A glutamine projects from a helix of the target, a TraR/DksA family transcriptional regulator from Micromonosporaceae, among charged side chains and exposed leucines.

Target sequence: MMTHTLNDRTALLRELLERQLAEHTNQLAELTVHSRQPDQGGRDPDTLRQLIEGARQGVADVTQALKRMSEGSYGVCEACGHDIPTARLEILPAARHCVPCQQRR

Starting nanobody: QVQLQESGGGLVQAGDSLRLSCTTSGSILEGLSMGWFRQAPGEEREFGASIANNGITLYADSVKGRFTISRDNAKNTVYLQMNSLKAEDTAVYYCAAGTLTPLGSSEQYRYWGQGTQVTVSS

Predicted structure:
């Protein structure tokens, strides 16, 4: 019995992206609530601002990865055009670059 | 299937320094947030320090000013420089990794190393 197909792998990566989108979105919501509190959730203002920007970037990155999936361009390195290794996408499903191209950035 | 390998633990005297290392499998560290947690015998695992993939660091109050977390993405390695060590720093230190912005909770990390022992004698 064949246990893996491209459609099965794409569906699993989409599900991983959807979970990560929810996780980043929940973090952003939590941090936004903290930013409205007098003590800012016990965090210094500069740190909280940076954490919010990180969560926003996480949402944006995953959203763009899902868009690339719907457009058929997911999993292709945006700098060199070669495939991003599946092992890399299984850990970093929003990755836009293969390792060599990521290291030149 | 991220594998994390800690190293650099050992026995030192109070006041000494140690540097712990955590190497990730593959060339994926640049996309990961990393943390160090510690657990003394009979105690709960507690947060020590974290570094997000964008470089933001957080520290537990008990180590702030004495410990420094840093990352070298080219070497797929995260470091914990521990200065002015105290007997209460004695613990097994665990490296952890995830994709979320770290907020100091162990539940945010999906991958864990097996730990390295740090023992600080008086």
């Amino acid at each position: 019995m064949m246990t893996h197909t491209l459609n099965d792998r794409t569906a699993l990566l989409r599900e991983l992206l959807e979970r990560q989108l929810a996780e980043h979105t929940n973090q952003l919501a939590e941090l936004t609530v903290h930013s409205r509190q007098p003590d800012q959730g016990g965090r210094d203002p500069d740190t909280l601002r940076q954490l919010i920007e990180g969560a926003r970037q996480g949402v944006a990155d995953v959203t763009q990865a899902l868009k690339r999936m719907s457009e058929g361009s997911y999993g292709v390195c945006e700098a060199c055009g070669h495939d991003i290794p599946t092992a890399r996408l299984e850990i970093l499903p929003a990755a836009r670059h293969c390792v060599p191209c990521q290291q030149r950035r | 299937q991220v594998q994390l390998q800690e190293s650099g633990g050992g026995l030192v005297q109070a006041g000494d320094s140690l540097r712990l290392s955590c190497t990730t499998s593959g060339s994926i560290l640049e996309g990961l947030s990393m943390g160090w947690f510690r657990q003394a015998p009979g105690e709960e695992r507690e947060f020590g320090a974290s570094i997000a993939n964008n470089g933001i660091t957080l520290y537990a109050d008990s180590v702030k000013g004495r410990f420094t977390i840093s990352r070298d993405n080219a070497k797929n390695t995260v470091y914990l420089q521990m200065n002015s060590l105290k007997a209460e720093d004695t613990a097994v230190y665990y490296c952890a990794a995830g994709t979320l912005t770290p907020l100091g909770s162990s539940e945010q990390y999906r991958y864990w190393g097996q730990g390295t022992q740090v023992t600080v004698s008086s």

That glutamine, Gln27, meets the binder's CDR3. CDR2 lies against target Gln50 and Leu51, and CDR1 reaches the surface around target Ile91 and Gln102. Numbering is sequential along each chain. Every structure and binding verdict here is predicted, not measured. Each trial mutates the parent, the best binder so far.

## Trial 1: Across the loops

In Ile28→Val + Asn54→Leu + Arg110→Lys, the original isoleucine rests on target Ile91 and Leu92, the asparagine grazes Gln50 and Gly54, and the arginine forms a salt bridge with Glu23, near Arg19. The variant's predicted affinity decreases. Val28 keeps its contacts, but Leu54 only brushes target Gly54 and Lys110 only Leu16. Losing the salt bridge may contribute, though no mutation is isolated.

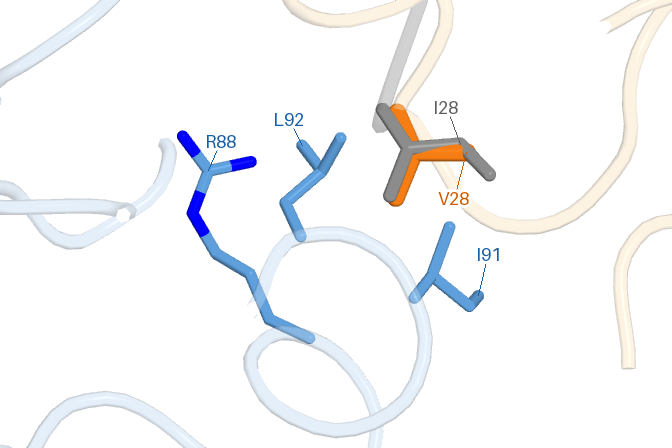
Ile28→Val beside target Arg88, Ile91 and Leu92, with the old side chain gray, the new orange and target residues blue. Throughout, dashed lines are the polar contacts of just the one model drawn; the text counts only contacts that most of the models share.

## Trial 2: Position 56

Ile56→Ala trims a CDR2 side chain lying against target Gln50 and Leu51. According to the prediction, the variant binds better than the parent, which it replaces. Alanine keeps both contacts, while binder Ile28 shifts from target Ile91 toward Val99 and Gln102. A methyl group may let the nanobody settle more comfortably.

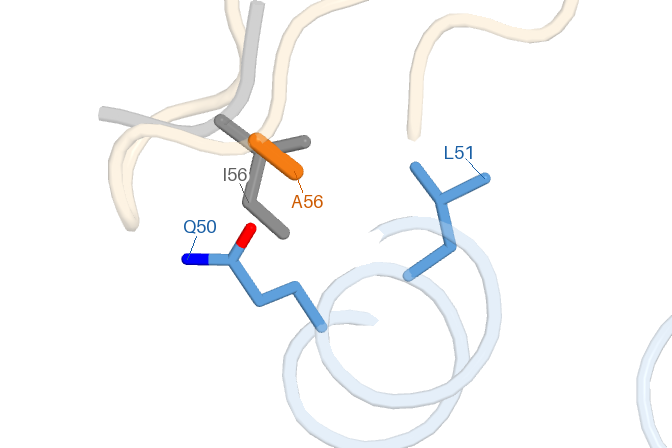
Ile56→Ala beside target Gln50 and Leu51.

## Trial 3: Position 30

Glu30→Phe replaces a CDR1 acid resting on target Gln102. It is a large predicted loss for binding. Phenylalanine meets target Val99, Gln102 and Gln103 and hydrogen-bonds to Arg88 through its backbone, but binder Ser27 and Ile28 lose contacts. The ring may displace its neighbors.

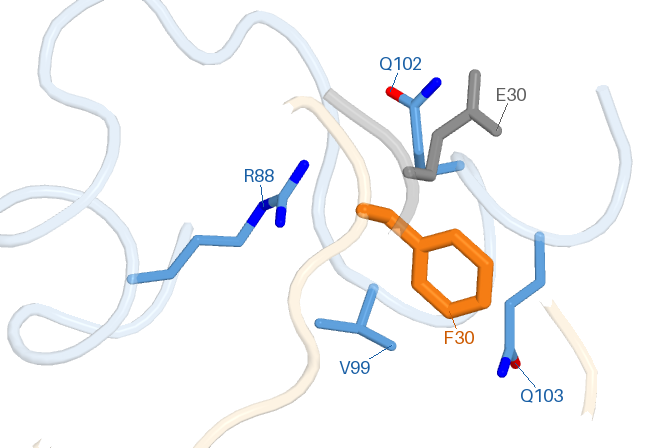
Glu30→Phe among target Arg88, Val99, Gln102 and Gln103.

## Trial 4: CDR2 and CDR3

Gly55→Ala + Leu100→Ile + Gln108→Arg changes residues that respectively graze target Gln50, lean on Glu23 and graze Gln27. Judged against the parent, the combination diminishes predicted binding. Ala55 has no lasting contact, Ile100 adds target His24, and Arg108 forms a salt bridge with target Glu30. These contacts do not explain the decline.

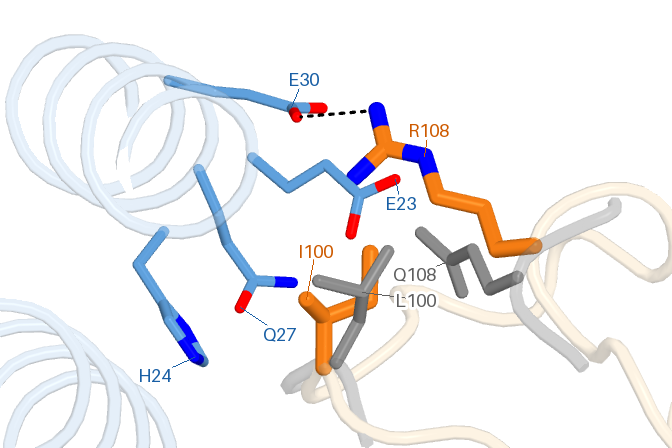
Leu100→Ile + Gln108→Arg with target Glu23, His24, Gln27 and Glu30.

## Trial 5: Position 54

Asn54→Asp alters a CDR2 amide that hydrogen-bonds to the backbone of target Gln50. Computed binding is far weaker, and no reliable pose emerges. Aspartate has nearly the same shape but cannot donate a side-chain hydrogen bond, which probably matters beside a backbone carbonyl.

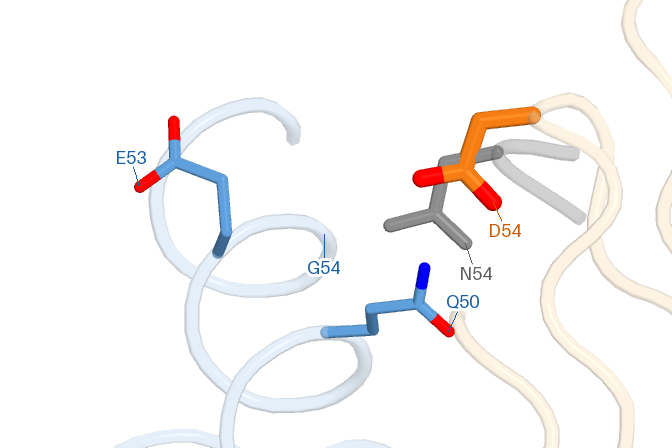
Asn54→Asp with target Gln50, Glu53 and Gly54.

## Trial 6: Position 104

Gly104→Pro changes a CDR3 residue with no stable target contact. The modelled comparison favors the variant, which becomes the parent. Proline only brushes target Arg43, but binder Leu100 now packs against target Gln27 and binder Gln108 hydrogen-bonds to it. Proline's restricted backbone may hold the loop in a suitable shape.

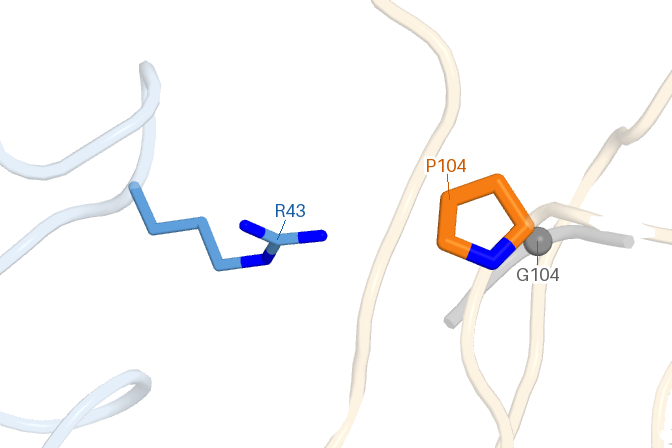
Gly104→Pro near target Arg43.

## Trial 7: Position 28

Ile28→Val, now alone, shortens a CDR1 side chain resting on target Ile91 and Leu92. Predicted affinity is about the same, and the parent stays. Valine keeps both contacts, and the backbone of binder Ser27 gains a hydrogen bond to target Arg88. Isoleucine's extra carbon appears dispensable.

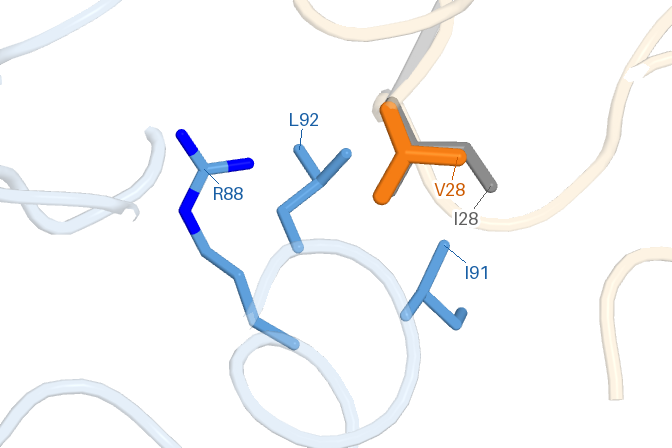
Ile28→Val with target Arg88, Ile91 and Leu92.

## Trial 8: CDR1 and CDR3

In Glu30→Asp + Thr99→Ser + Leu103→Tyr, the original glutamate pairs with target Arg88 and touches Gln102, the threonine hydrogen-bonds to Gln20, and the leucine lies on Gln27. The prediction has this variant binding far worse than the parent. Without a trustworthy pose, the cause is uncertain, though tyrosine could crowd the target helix.

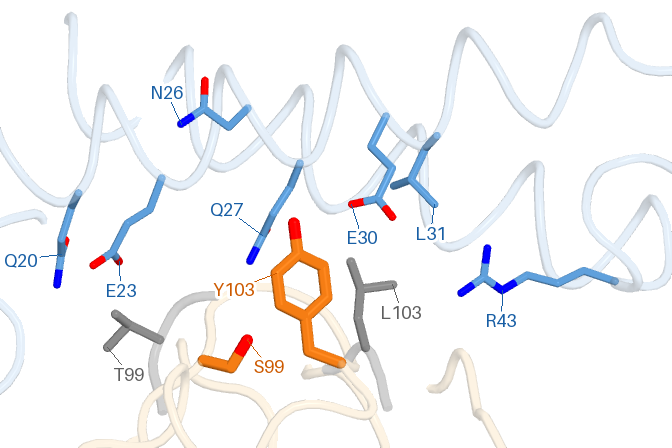
Leu103→Tyr + Thr99→Ser with target residues including Gln20, Gln27 and Arg43.

## Trial 9: Within CDR1

Ser27→Thr + Glu30→His + Gly31→Met replaces a serine against target Val99, the glutamate engaging Arg88 and Gln102, and a glycine grazing Leu92. Together they are a predicted loss for binding. Met31 packs against target Leu92 and Gln102, but Thr27 makes only glancing contacts and His30 has no steady partner. The added packing may not repay what is lost.

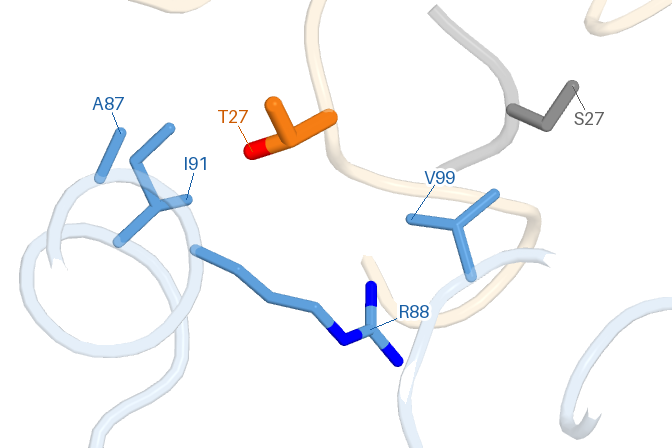
Ser27→Thr near target Arg88, Ile91 and Val99, with the old binder overlaid on the new pose.

## Trial 10: Positions 30, 100 and 108

In Glu30→Asp + Leu100→Asn + Gln108→Asn, the original glutamate engages target Arg88 and Gln102, the leucine covers Glu23, His24 and Gln27, and the glutamine hydrogen-bonds to Gln27. Judged against the parent, the set improves predicted binding, and all three mutations carry forward.

Asp30 gives up the salt bridge and hydrogen-bonds to target Gln102. Asn100 rests on target Gln27, and Asn108 preserves the hydrogen bond to it. Compact polar groups may suit these polar surfaces, but no single mutation can take the credit.

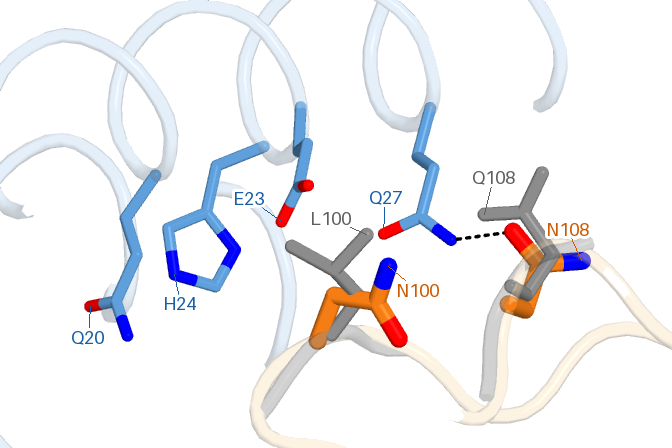
Leu100→Asn + Gln108→Asn with target Gln20, Glu23, His24 and Gln27.

## Trial 11: Within CDR3

Thr101→Asp + Asn108→Asp + Arg110→His alters both hydrogen-bond partners of target Gln27, along with an arginine skimming target Leu16 and Glu90. Computed binding is much weaker, with no dependable pose. Adding acids while removing a positive charge plausibly creates repulsion near target Glu23 and Glu30.

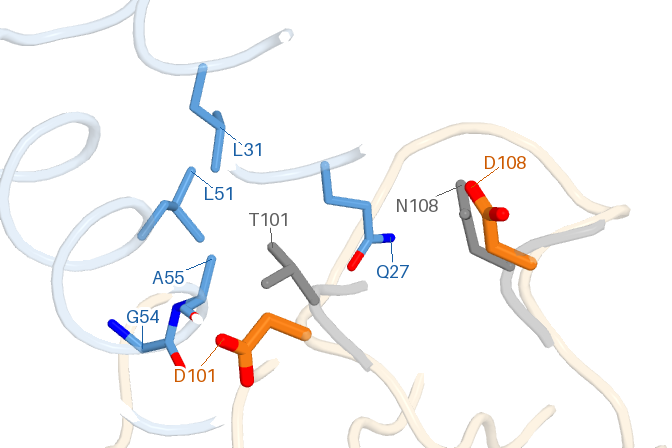
Thr101→Asp + Asn108→Asp near target Gln27, Leu31 and Leu51, with the variant overlaid on the parent's pose.

## Trial 12: Position 108

Asn108→Leu replaces an amide hydrogen-bonded to target Gln27. Set beside the parent, the variant is predicted to bind far worse, and its placement is unresolved. Leucine is similar in size but cannot make that bond, suggesting that a polar partner matters here.

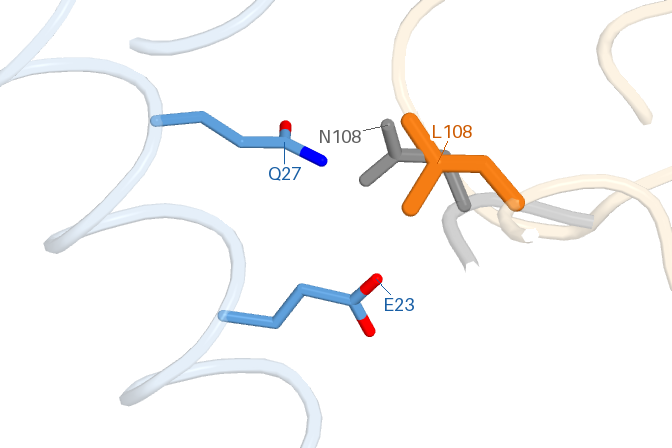
Asn108→Leu with target Glu23 and Gln27.

## Trial 13: Position 101

Thr101→His enlarges a residue that sits on target Leu51 and hydrogen-bonds through its backbone to Gln27. Predicted affinity falls sharply. Histidine merely grazes target His24 and Gln27, while CDR2 loses a hydrogen bond to target Gln50 and packing against Leu51. The ring seems too large to let both loops seat together.

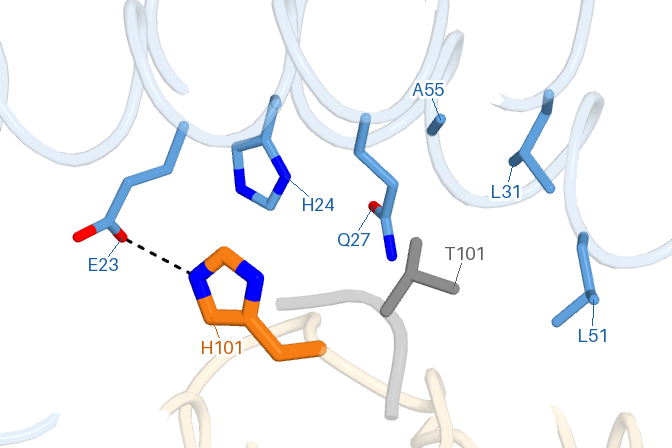
Thr101→His with target residues including His24, Gln27 and Leu51.

## Trial 14: Position 55

Gly55→Trp puts an indole where CDR2 lightly touches target Gln50. According to the prediction, binding is far worse than the parent's, and no convincing pose appears. The loop may need glycine's small size or backbone freedom, which would also fit the earlier combination containing Ala55.

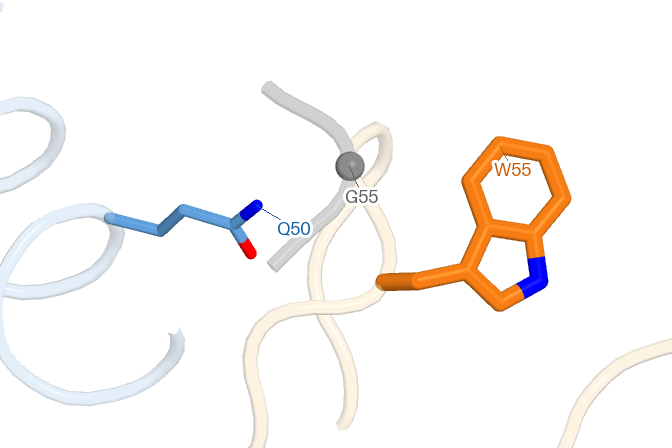
Gly55→Trp beside target Gln50.

## Trial 15: CDR1 and CDR2

Gly26→Tyr + Asn54→Gln + Leu58→Phe changes residues that respectively brush target Ile91, hydrogen-bond to Gln50 and rest on Leu51. This is a large loss for modelled binding. Tyr26 reaches target Ala87 and Phe58 covers target Thr47 and Leu51, but Gln54 lacks asparagine's hydrogen bonds. Their loss is a plausible cause, given the result for Asn54→Asp.

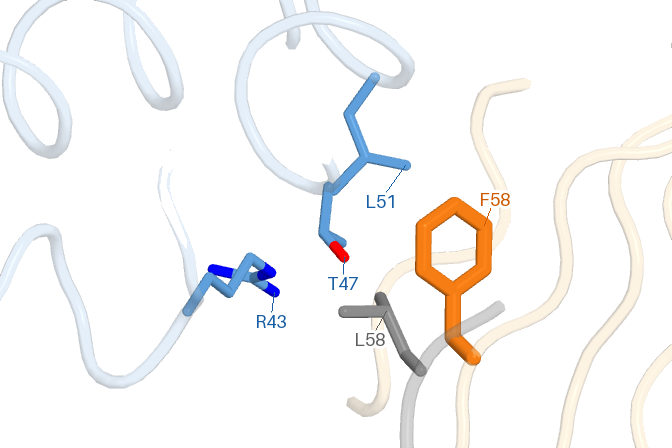
Leu58→Phe with target Arg43, Thr47 and Leu51.

## Trial 16: Position 31

Gly31→Tyr adds a ring where CDR1 grazes target Leu92. Relative to the parent, it greatly diminishes predicted binding. The pose changes, with tyrosine contacting target Gln27, Glu30, Leu31 and Arg43. It may fit the original arrangement poorly and compete for the surface CDR3 uses.

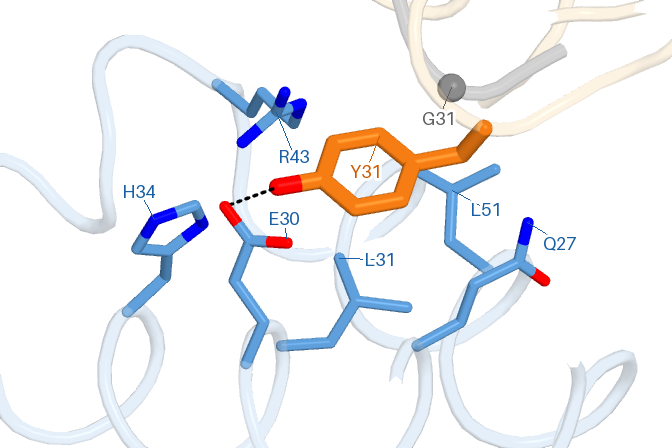
Gly31→Tyr near target Gln27, Glu30, Leu31 and Arg43, with the old binder overlaid on the new pose.

## What the predictions favor

The best design comes from trial 10 and carries Glu30→Asp + Ile56→Ala + Leu100→Asn + Gly104→Pro + Gln108→Asn. Its interface is confidently modelled, and its predicted binding is far better than the starting nanobody's.

Final sequence: QVQLQESGGGLVQAGDSLRLSCTTSGSILDGLSMGWFRQAPGEEREFGASIANNGATLYADSVKGRFTISRDNAKNTVYLQMNSLKAEDTAVYYCAAGTNTPLPSSENYRYWGQGTQVTVSS

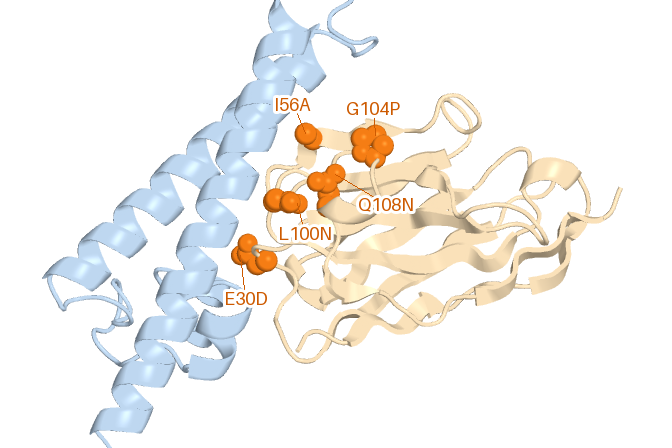
The final complex, with the target pale blue, the binder pale orange and side chains that differ from the start as orange spheres.

The predictions favor a CDR3 gathered around target Gln27: compact Thr101 bonding through its backbone, a neutral amide at 108, packing from Asn100 and Leu103, and Pro104 probably shaping the loop. Binder Thr99 adds a hydrogen bond to target Gln20.

In CDR2, they favor Asn54 bonding to target Gln50, glycine at 55, and small Ala56 joining Leu58 against target Leu51. In CDR1, isoleucine or valine serves at 28, and the leading designs keep an acid at 30 near target Gln102.

They argue against aromatic residues at binder positions 30, 31, 55 and 101, replacing Asn54, leucine at 108 and, more tentatively, extra negative charge in CDR3. Larger side chains repeatedly find new contacts while predicted binding falls, so close fit and preserved hydrogen bonds appear to be the better guides.